Engineer: Which surface of the target, the bacterial endoribonuclease YbeY, does this nanobody cover?

Target sequence: MSLSITKRTKKPLPRLSFESMKNKVLGKKYNLSLVFSGDTLMKRLNKKYRKKDYAPNVLSFPIDKEEGEIFISTSVAERESKKFAMSYKSFIGYLFIHGMLHLKGHRHGSKMNRMERELLKSFRLS

Starting nanobody: DVQLQESGGGLVQAGGSLRLSCAASGSFFIFKVKGWWRQAPGKEREFVARITIAGRTSLADSVKGRFTISIDSAENTLALQMNRLKPEDTAVYYCFARLRTEYWGQGTQVTVSS

Computed backbone of the complex, before any changes:
Amino acid sequence: MSLSITKRTKKPLPRLSFESMKNKVLGKKYNLSLVFSGDTLMKRLNKKYRKKDYAPNVLSFPIDKEEGEIFISTSVAERESKKFAMSYKSFIGYLFIHGMLHLKGHRHGSKMNRMERELLKSFRLS
Amino acid sequence: DVQLQESGGGLVQAGGSLRLSCAASGSFFIFKVKGWWRQAPGKEREFVARITIAGRTSLADSVKGRFTISIDSAENTLALQMNRLKPEDTAVYYCFARLRTEYWGQGTQVTVSS
Repeated sequence: MSLSITKRTKKPLPRLSFESMKNKVLGKKYNLSLVFSGDTLMKRLNKKYRKKDYAPNVLSFPIDKEEGEIFISTSVAERESKKFAMSYKSFIGYLFIHGMLHLKGHRHGSKMNRMERELLKSFRLS
Repeated sequence: DVQLQESGGGLVQAGGSLRLSCAASGSFFIFKVKGWWRQAPGKEREFVARITIAGRTSLADSVKGRFTISIDSAENTLALQMNRLKPEDTAVYYCFARLRTEYWGQGTQVTVSS
């Protein structure tokens, strides 16, 4: 299985085509682990790897050339989706796309923003 | 500053089992990759098994189906369960963990007699 999804929170996950999204962005041969977690774990990881003392909404970890892992905080995502006037489902989809683009080596900027918008449109997320 | 300490090595008959443990001075969960490598006499160090921060495991073909890697979060240890051991598994087994850099233990001898 090229996509593994692990839920470590009580909040329900949205019905998204995670595998289709992953295959579109990273390709079918890329091995991706997607973990939905709470704020405590996200804060610990962010402090250890990025030296920042807050719980981010998403973290991406390249493991190998064709292997990576994405962690998404459901609680941060729910709170922030309201700030961006997005549904919880669409915001989770955005965070997943954002994380995958980072795994491909893209950095924050106008090119990455355009790719995010195009992918959101293609999966009818807004 | 991360110190890794292996235990559980020893002498065992072919077909037997051993469980290796590795303790870290910090939490194993947060390491990006952690695992086991081994080195037989006169050979280069070779990969045995690893487990990632999300819990995805990978094992060398030579040990698939016989070895299992896991993290015991209660004991904060990385474990390697080795079943159906063969003389070819004889080696010094090294624990490793990767945060920003790689950390290695001192190694533990595993000897499998025929």

Analyst: It covers a helix and the neighbouring strands of YbeY. The helix presents Leu41, Arg44, Leu45, Lys48 and Tyr49, while the strands supply hydrophobic Phe61, Ile63 and Phe71 and acidic Glu67 and Glu69. Numbering is sequential along each chain, with no antibody scheme. Every structure and outcome here is computed, and none is a measurement of binding. Each candidate is compared with its parent, the best design up to that point.

Engineer: What does L99D do in the binder's CDR3?

Analyst: It ranks far better and becomes the parent. Leu99 lies against the target's Lys48 and Tyr49. Aspartate keeps the tyrosine contact and forms a salt bridge with the lysine. That charge pairing probably outweighs the loss of a contact between binder Phe29 and target Arg8.

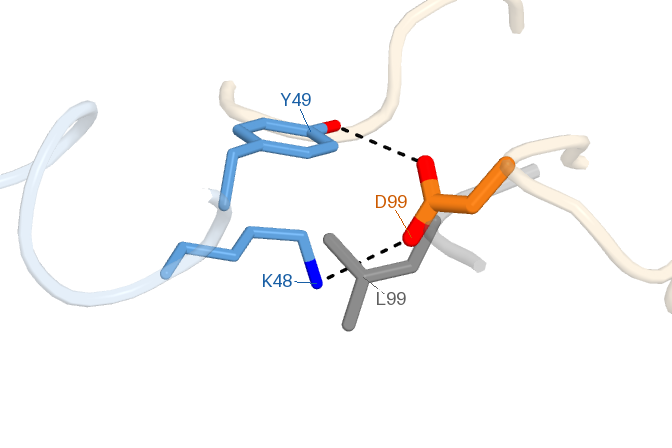
L99D beside target Lys48 and Tyr49, with the old side chain gray, the new one orange and target residues blue. Throughout, dashed lines are the polar contacts of just the one model drawn; some don't hold up in repeat predictions, and the text doesn't count them.

Engineer: And T52Y, in CDR2?

Analyst: It scores far below the parent. Thr52 rests against the target's Glu69 and hydrogen bonds to it. With tyrosine, no reliable binding arrangement emerges. The ring may be too bulky, and it carries its hydroxyl much farther out.

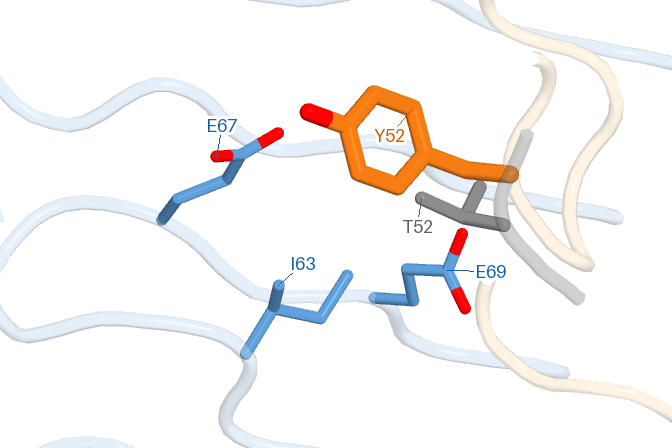
T52Y with target Ile63, Glu67 and Glu69.

Engineer: How does D99Y fare?

Analyst: Computed binding drops sharply. Tyrosine cannot reproduce the aspartate's salt bridge to target Lys48, and the complex becomes uncertain. Since uncharged leucine does give a defined interface, the ring's size may matter as well as the missing charge.

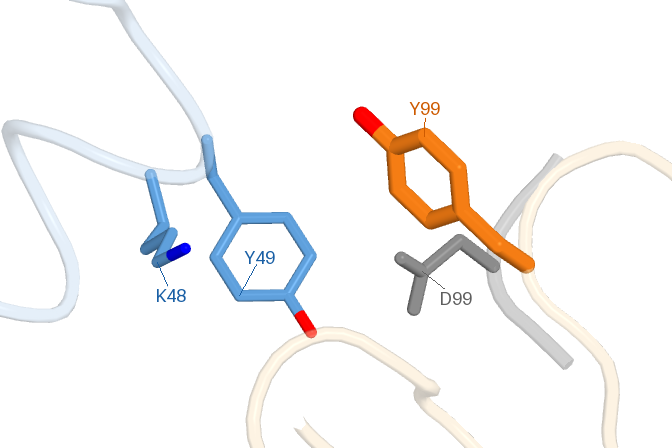
D99Y near target Lys48 and Tyr49.

Engineer: What about I53F in CDR2?

Analyst: It ranks much worse. Ile53 nestles among the target's Leu45, Phe61 and Phe71, a hydrophobic patch between helix and sheet. Phenylalanine is hydrophobic too, but yields no dependable placement of the nanobody, which suggests that a broad, rigid ring fits poorly.

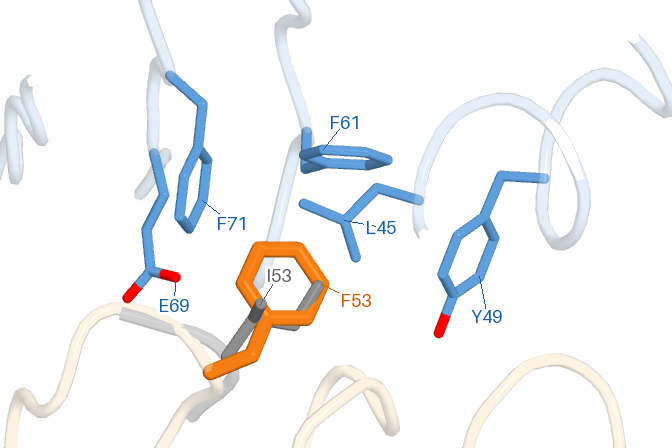
I53F among target Leu45, Phe61 and Phe71.

Engineer: What happens with T52Q?

Analyst: It is predicted to weaken binding greatly. Glutamine could in principle replace threonine's hydrogen bond to target Glu69, yet the docking is unresolved. Taken with tyrosine, this suggests the position needs a short side chain, and polarity alone is insufficient.

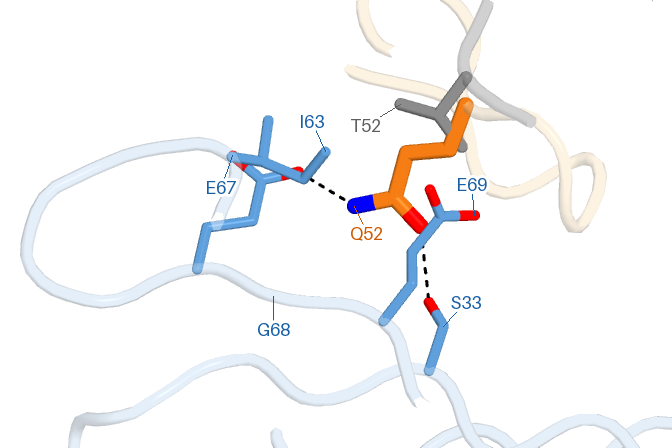
T52Q alongside target Ile63, Glu67 and Glu69.

Engineer: Where does R50H, also in CDR2, land?

Analyst: It scores below the parent. Arg50 makes a salt bridge with the target's Glu67, whereas histidine keeps no consistent contact with YbeY. Being shorter and mostly neutral, it probably lacks both the reach and the charge.

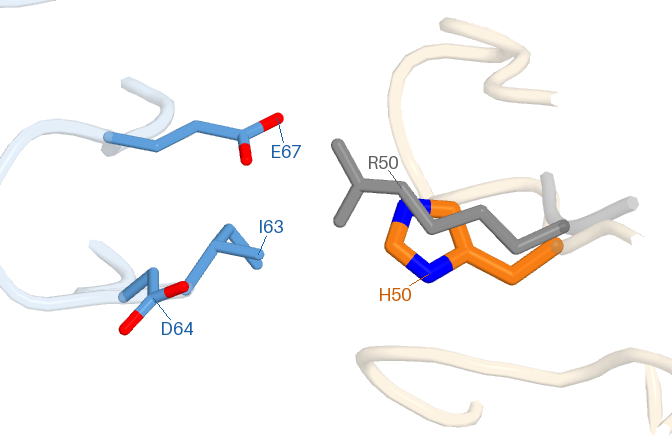
R50H facing target Asp64 and Glu67.

Engineer: And A54I, in the same loop?

Analyst: That candidate ranks far worse. The backbone of Ala54 hydrogen bonds to the target's Arg8 and Glu69, and the residue sits snugly against the glutamate. Isoleucine leaves the complex poorly defined, perhaps because its branched side chain prevents so close an approach.

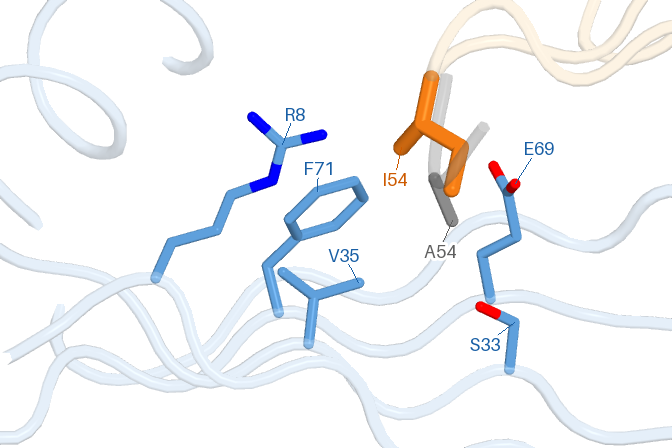
A54I with target Arg8, Glu69 and Phe71.

Engineer: What is the result for I53R?

Analyst: Computed binding goes down steeply, and no trustworthy complex remains. Arginine would bring a long, charged side chain to where isoleucine meets the target's Leu45, Phe61 and Phe71. Burying charge among hydrophobic groups is generally costly, which is the likely trouble.

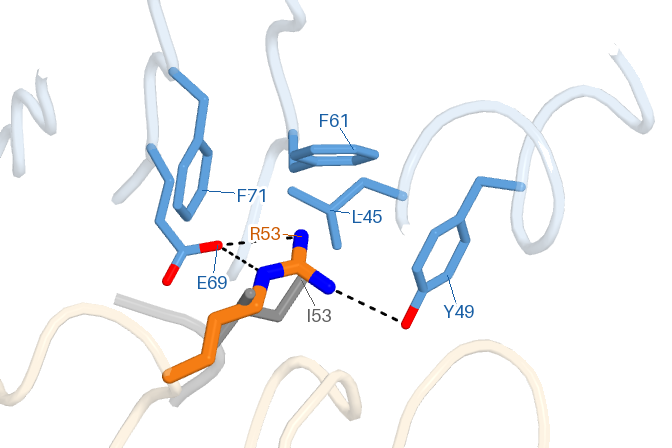
I53R amid target Leu45, Phe61 and Phe71.

Engineer: What does I30G do in CDR1?

Analyst: It ranks better and is carried forward. Glycine gives up isoleucine's packing against target Leu45 and Lys48 but keeps the backbone hydrogen bond to Tyr49. Nearby, binder Phe29 gains contact with Leu45, Ala54 reaches Phe71, and Arg100 bonds to the backbone of Tyr49, while binder Ser27 and Lys32 lose hydrogen bonds to Arg44 and Tyr49 respectively. Removing the side chain may let the loops settle more comfortably on the helix.

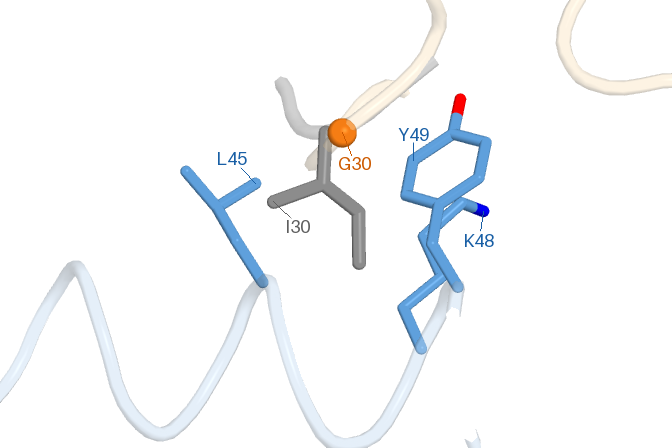
I30G beside target Leu45, Lys48 and Tyr49.

Engineer: And G30E on that new parent?

Analyst: It is predicted to bind more weakly. Glutamate retains the backbone bond, adds a salt bridge to target Arg44 and touches Lys48. However, binder Phe29 loses its packing on Arg44 and Leu45, and binder Lys32 leaves Ile63, though it regains its bond to Tyr49. As with isoleucine, a side chain here seems to compete with Phe29 for the helix, at a cost the salt bridge does not repay.

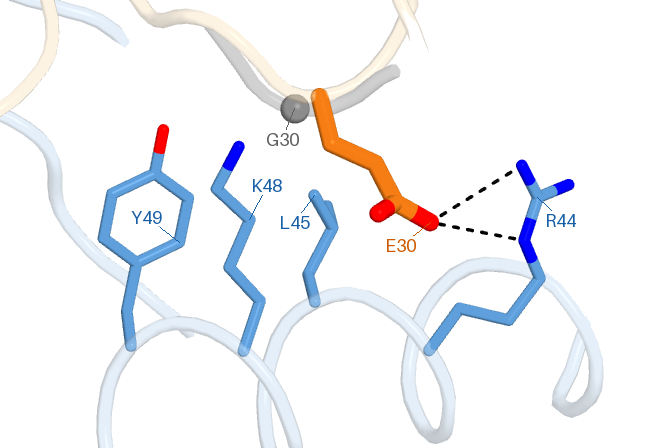
G30E with target Arg44, Lys48 and Tyr49.

Engineer: How does F29W, next door, compare?

Analyst: It scores about level, so the parent stays. Phe29 covers the target's Leu41, Arg44 and Leu45, and tryptophan keeps Arg44 and Leu45. Binder Lys32 trades Ile63 for Phe61 and a backbone bond to Tyr49. Either aromatic ring appears to suit this stretch of helix.

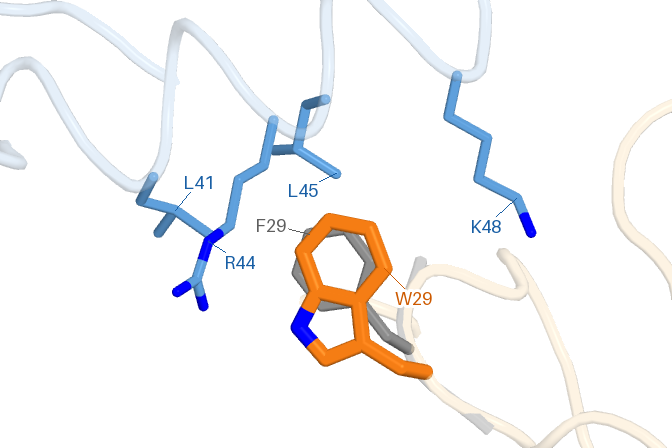
F29W against target Leu41, Arg44 and Leu45.

Engineer: What comes of R50Y?

Analyst: Computed binding goes down. In this parent, Arg50 forms salt bridges with target Asp64 and Glu67, and tyrosine offers only a hydrogen bond to Glu67. Binder Thr52 picks up contact with Ile63 as Lys32 loses it, and Arg100 stops packing on Tyr49. Together with histidine, this points to positive charge as what the acidic patch favors.

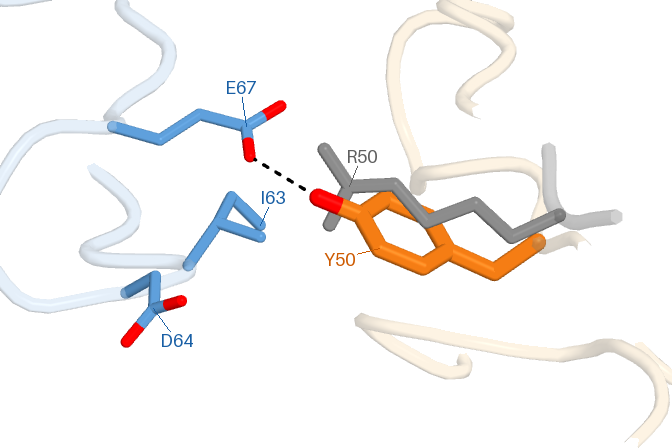
R50Y opposite target Asp64 and Glu67.

Engineer: And F31W in CDR1?

Analyst: It ranks far below the parent, with no credible docking. Phe31 only grazes the target's Lys48 and Tyr49, so its contacts do not explain such a large effect. It might help shape the loop, but that is conjecture.

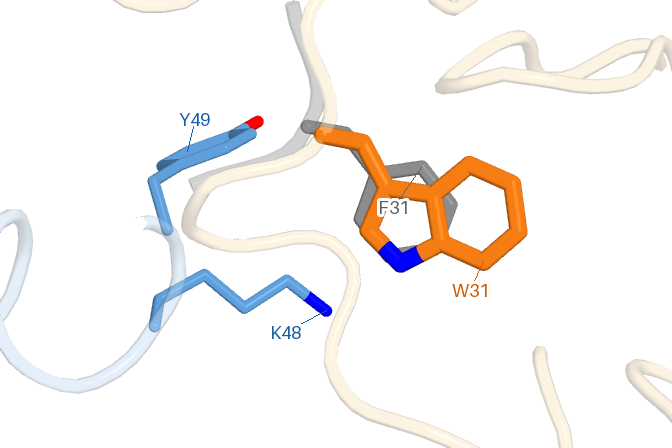
F31W near target Lys48 and Tyr49.

Engineer: What does A54H give?

Analyst: It is predicted to bind much more weakly. Ala54 now lies against target Phe71 as well as Glu69, with its backbone still bonded to Arg8 and Glu69. Histidine gives no settled complex and, like isoleucine, probably needs more room than there is.

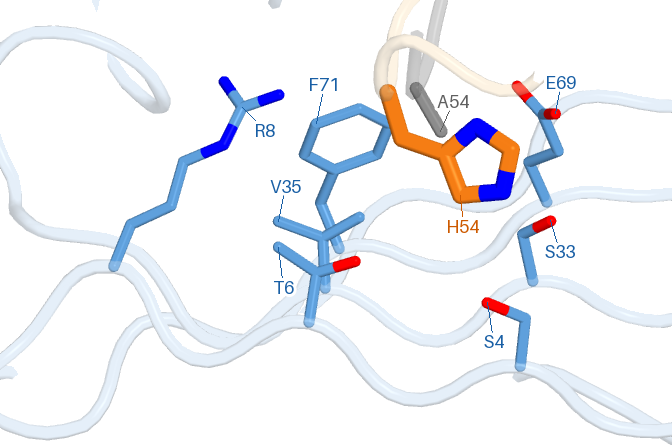
A54H laid onto the parent's pose, with target Arg8, Glu69 and Phe71.

Engineer: How about F29S?

Analyst: It scores far worse. Serine hydrogen bonds to target Arg44 but forfeits the ring's packing along Leu41, Arg44 and Leu45. Binder Arg100 also loses its hold on Tyr49. Given that tryptophan is tolerated, a large nonpolar surface seems to be what counts here.

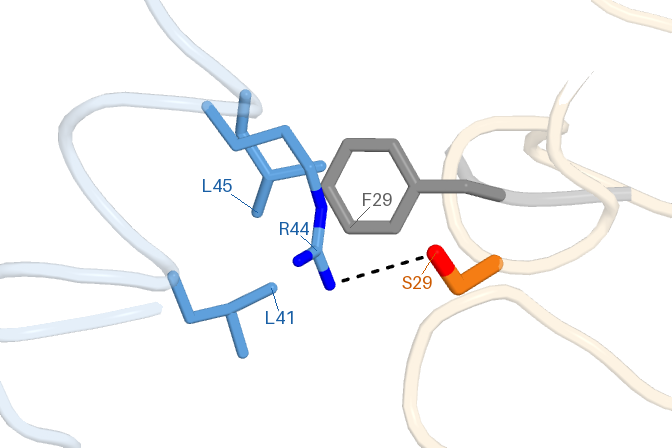
F29S with target Leu41, Arg44 and Leu45.

Engineer: What is the effect of I53L?

Analyst: It is predicted to strengthen binding, and it becomes the parent. Leucine keeps isoleucine's contacts with target Leu45, Phe61 and Phe71 and adds a backbone hydrogen bond to Glu69, although binder Thr52 and Ala54 lose packing on Glu69 and Phe71 respectively. Unlike phenylalanine or arginine, it preserves both size and aliphatic character. Moving the branch away from the backbone may let the loop sit better against the strand.

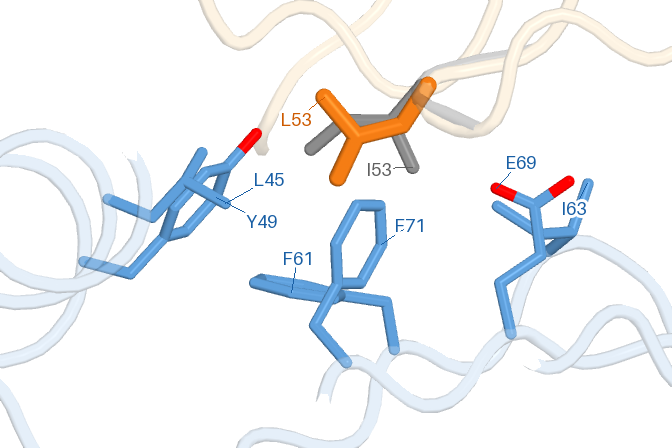
I53L with target Leu45, Phe61, Glu69 and Phe71.

Engineer: And R100T, in CDR3?

Analyst: It scores above the parent, so the mutation is kept. Arg100 leans on target Tyr49 and hydrogen bonds to its backbone, while threonine retains only the packing. The contacts alone do not account for the gain. In the starting design Arg100 lies near the target's Lys51, so relief of like-charge repulsion is one possibility.

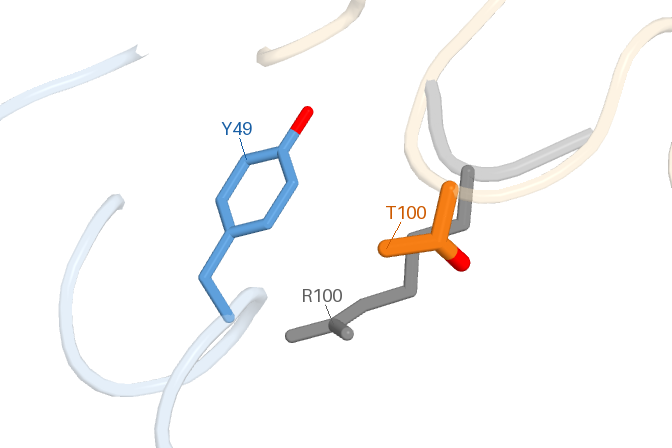
R100T next to target Tyr49.

Engineer: What does A54K do?

Analyst: It ranks far worse. Alanine keeps its backbone bonds to target Arg8 and Glu69 and is again touching Phe71, but with lysine the nanobody finds no convincing position, despite the nearby glutamate. Hydrophobic, aromatic and charged replacements all fare badly here, which implicates size.

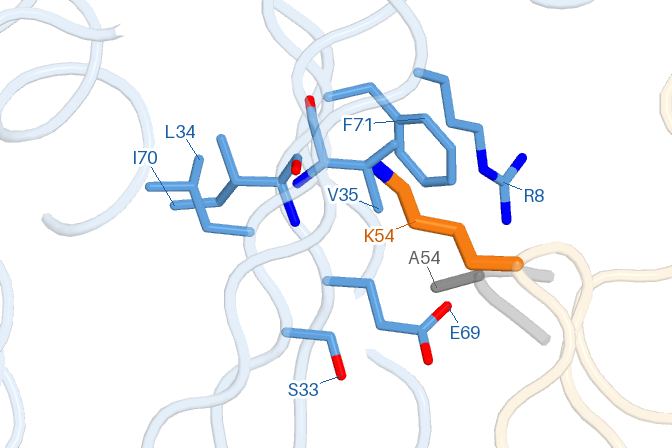
A54K superimposed on the parent's pose, with target Arg8, Glu69 and Phe71.

Engineer: Which design comes out best overall?

Analyst: The one carrying L99D, I30G, I53L and R100T. It ranks far above the start, and its interface is predicted with confidence.

Final nanobody: DVQLQESGGGLVQAGGSLRLSCAASGSFFGFKVKGWWRQAPGKEREFVARITLAGRTSLADSVKGRFTISIDSAENTLALQMNRLKPEDTAVYYCFARDTTEYWGQGTQVTVSS

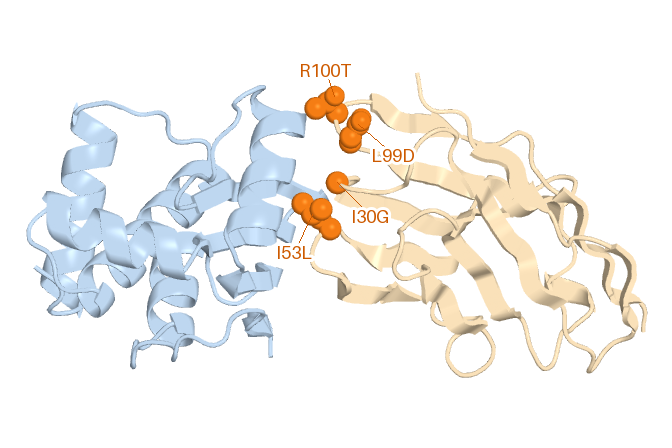
The whole final complex, with the target pale blue, the binder pale orange and the side chains that differ from the start as orange spheres.

Engineer: So what does this target want from a binder?

Analyst: The predictions favor a closely fitted hydrophobic centre with complementary charges on either side. At the centre, leucine at binder position 53 meets the target's Leu45, Phe61 and Phe71. Its neighbours do best small: Thr52 bonds to target Glu69, and Ala54 leaves the backbone close to Arg8 and Glu69.

Along the target helix, they favor an aromatic ring at binder position 29, glycine at 30, aspartate at 99 to pair with Lys48, and threonine over arginine at 100, beside Tyr49. Across the site, binder Arg50 answers the target's Glu67. Binder Lys32, Arg56 and Arg98 also make contacts, but no candidate tests their importance.

The predictions argue against larger side chains at binder positions 31, 52 and 54, phenylalanine or arginine at 53, serine at 29, tyrosine at 99, and losing the charge at 50. A new salt bridge or hydrogen bond is not expected to help when it comes at the cost of the aromatic packing on the helix.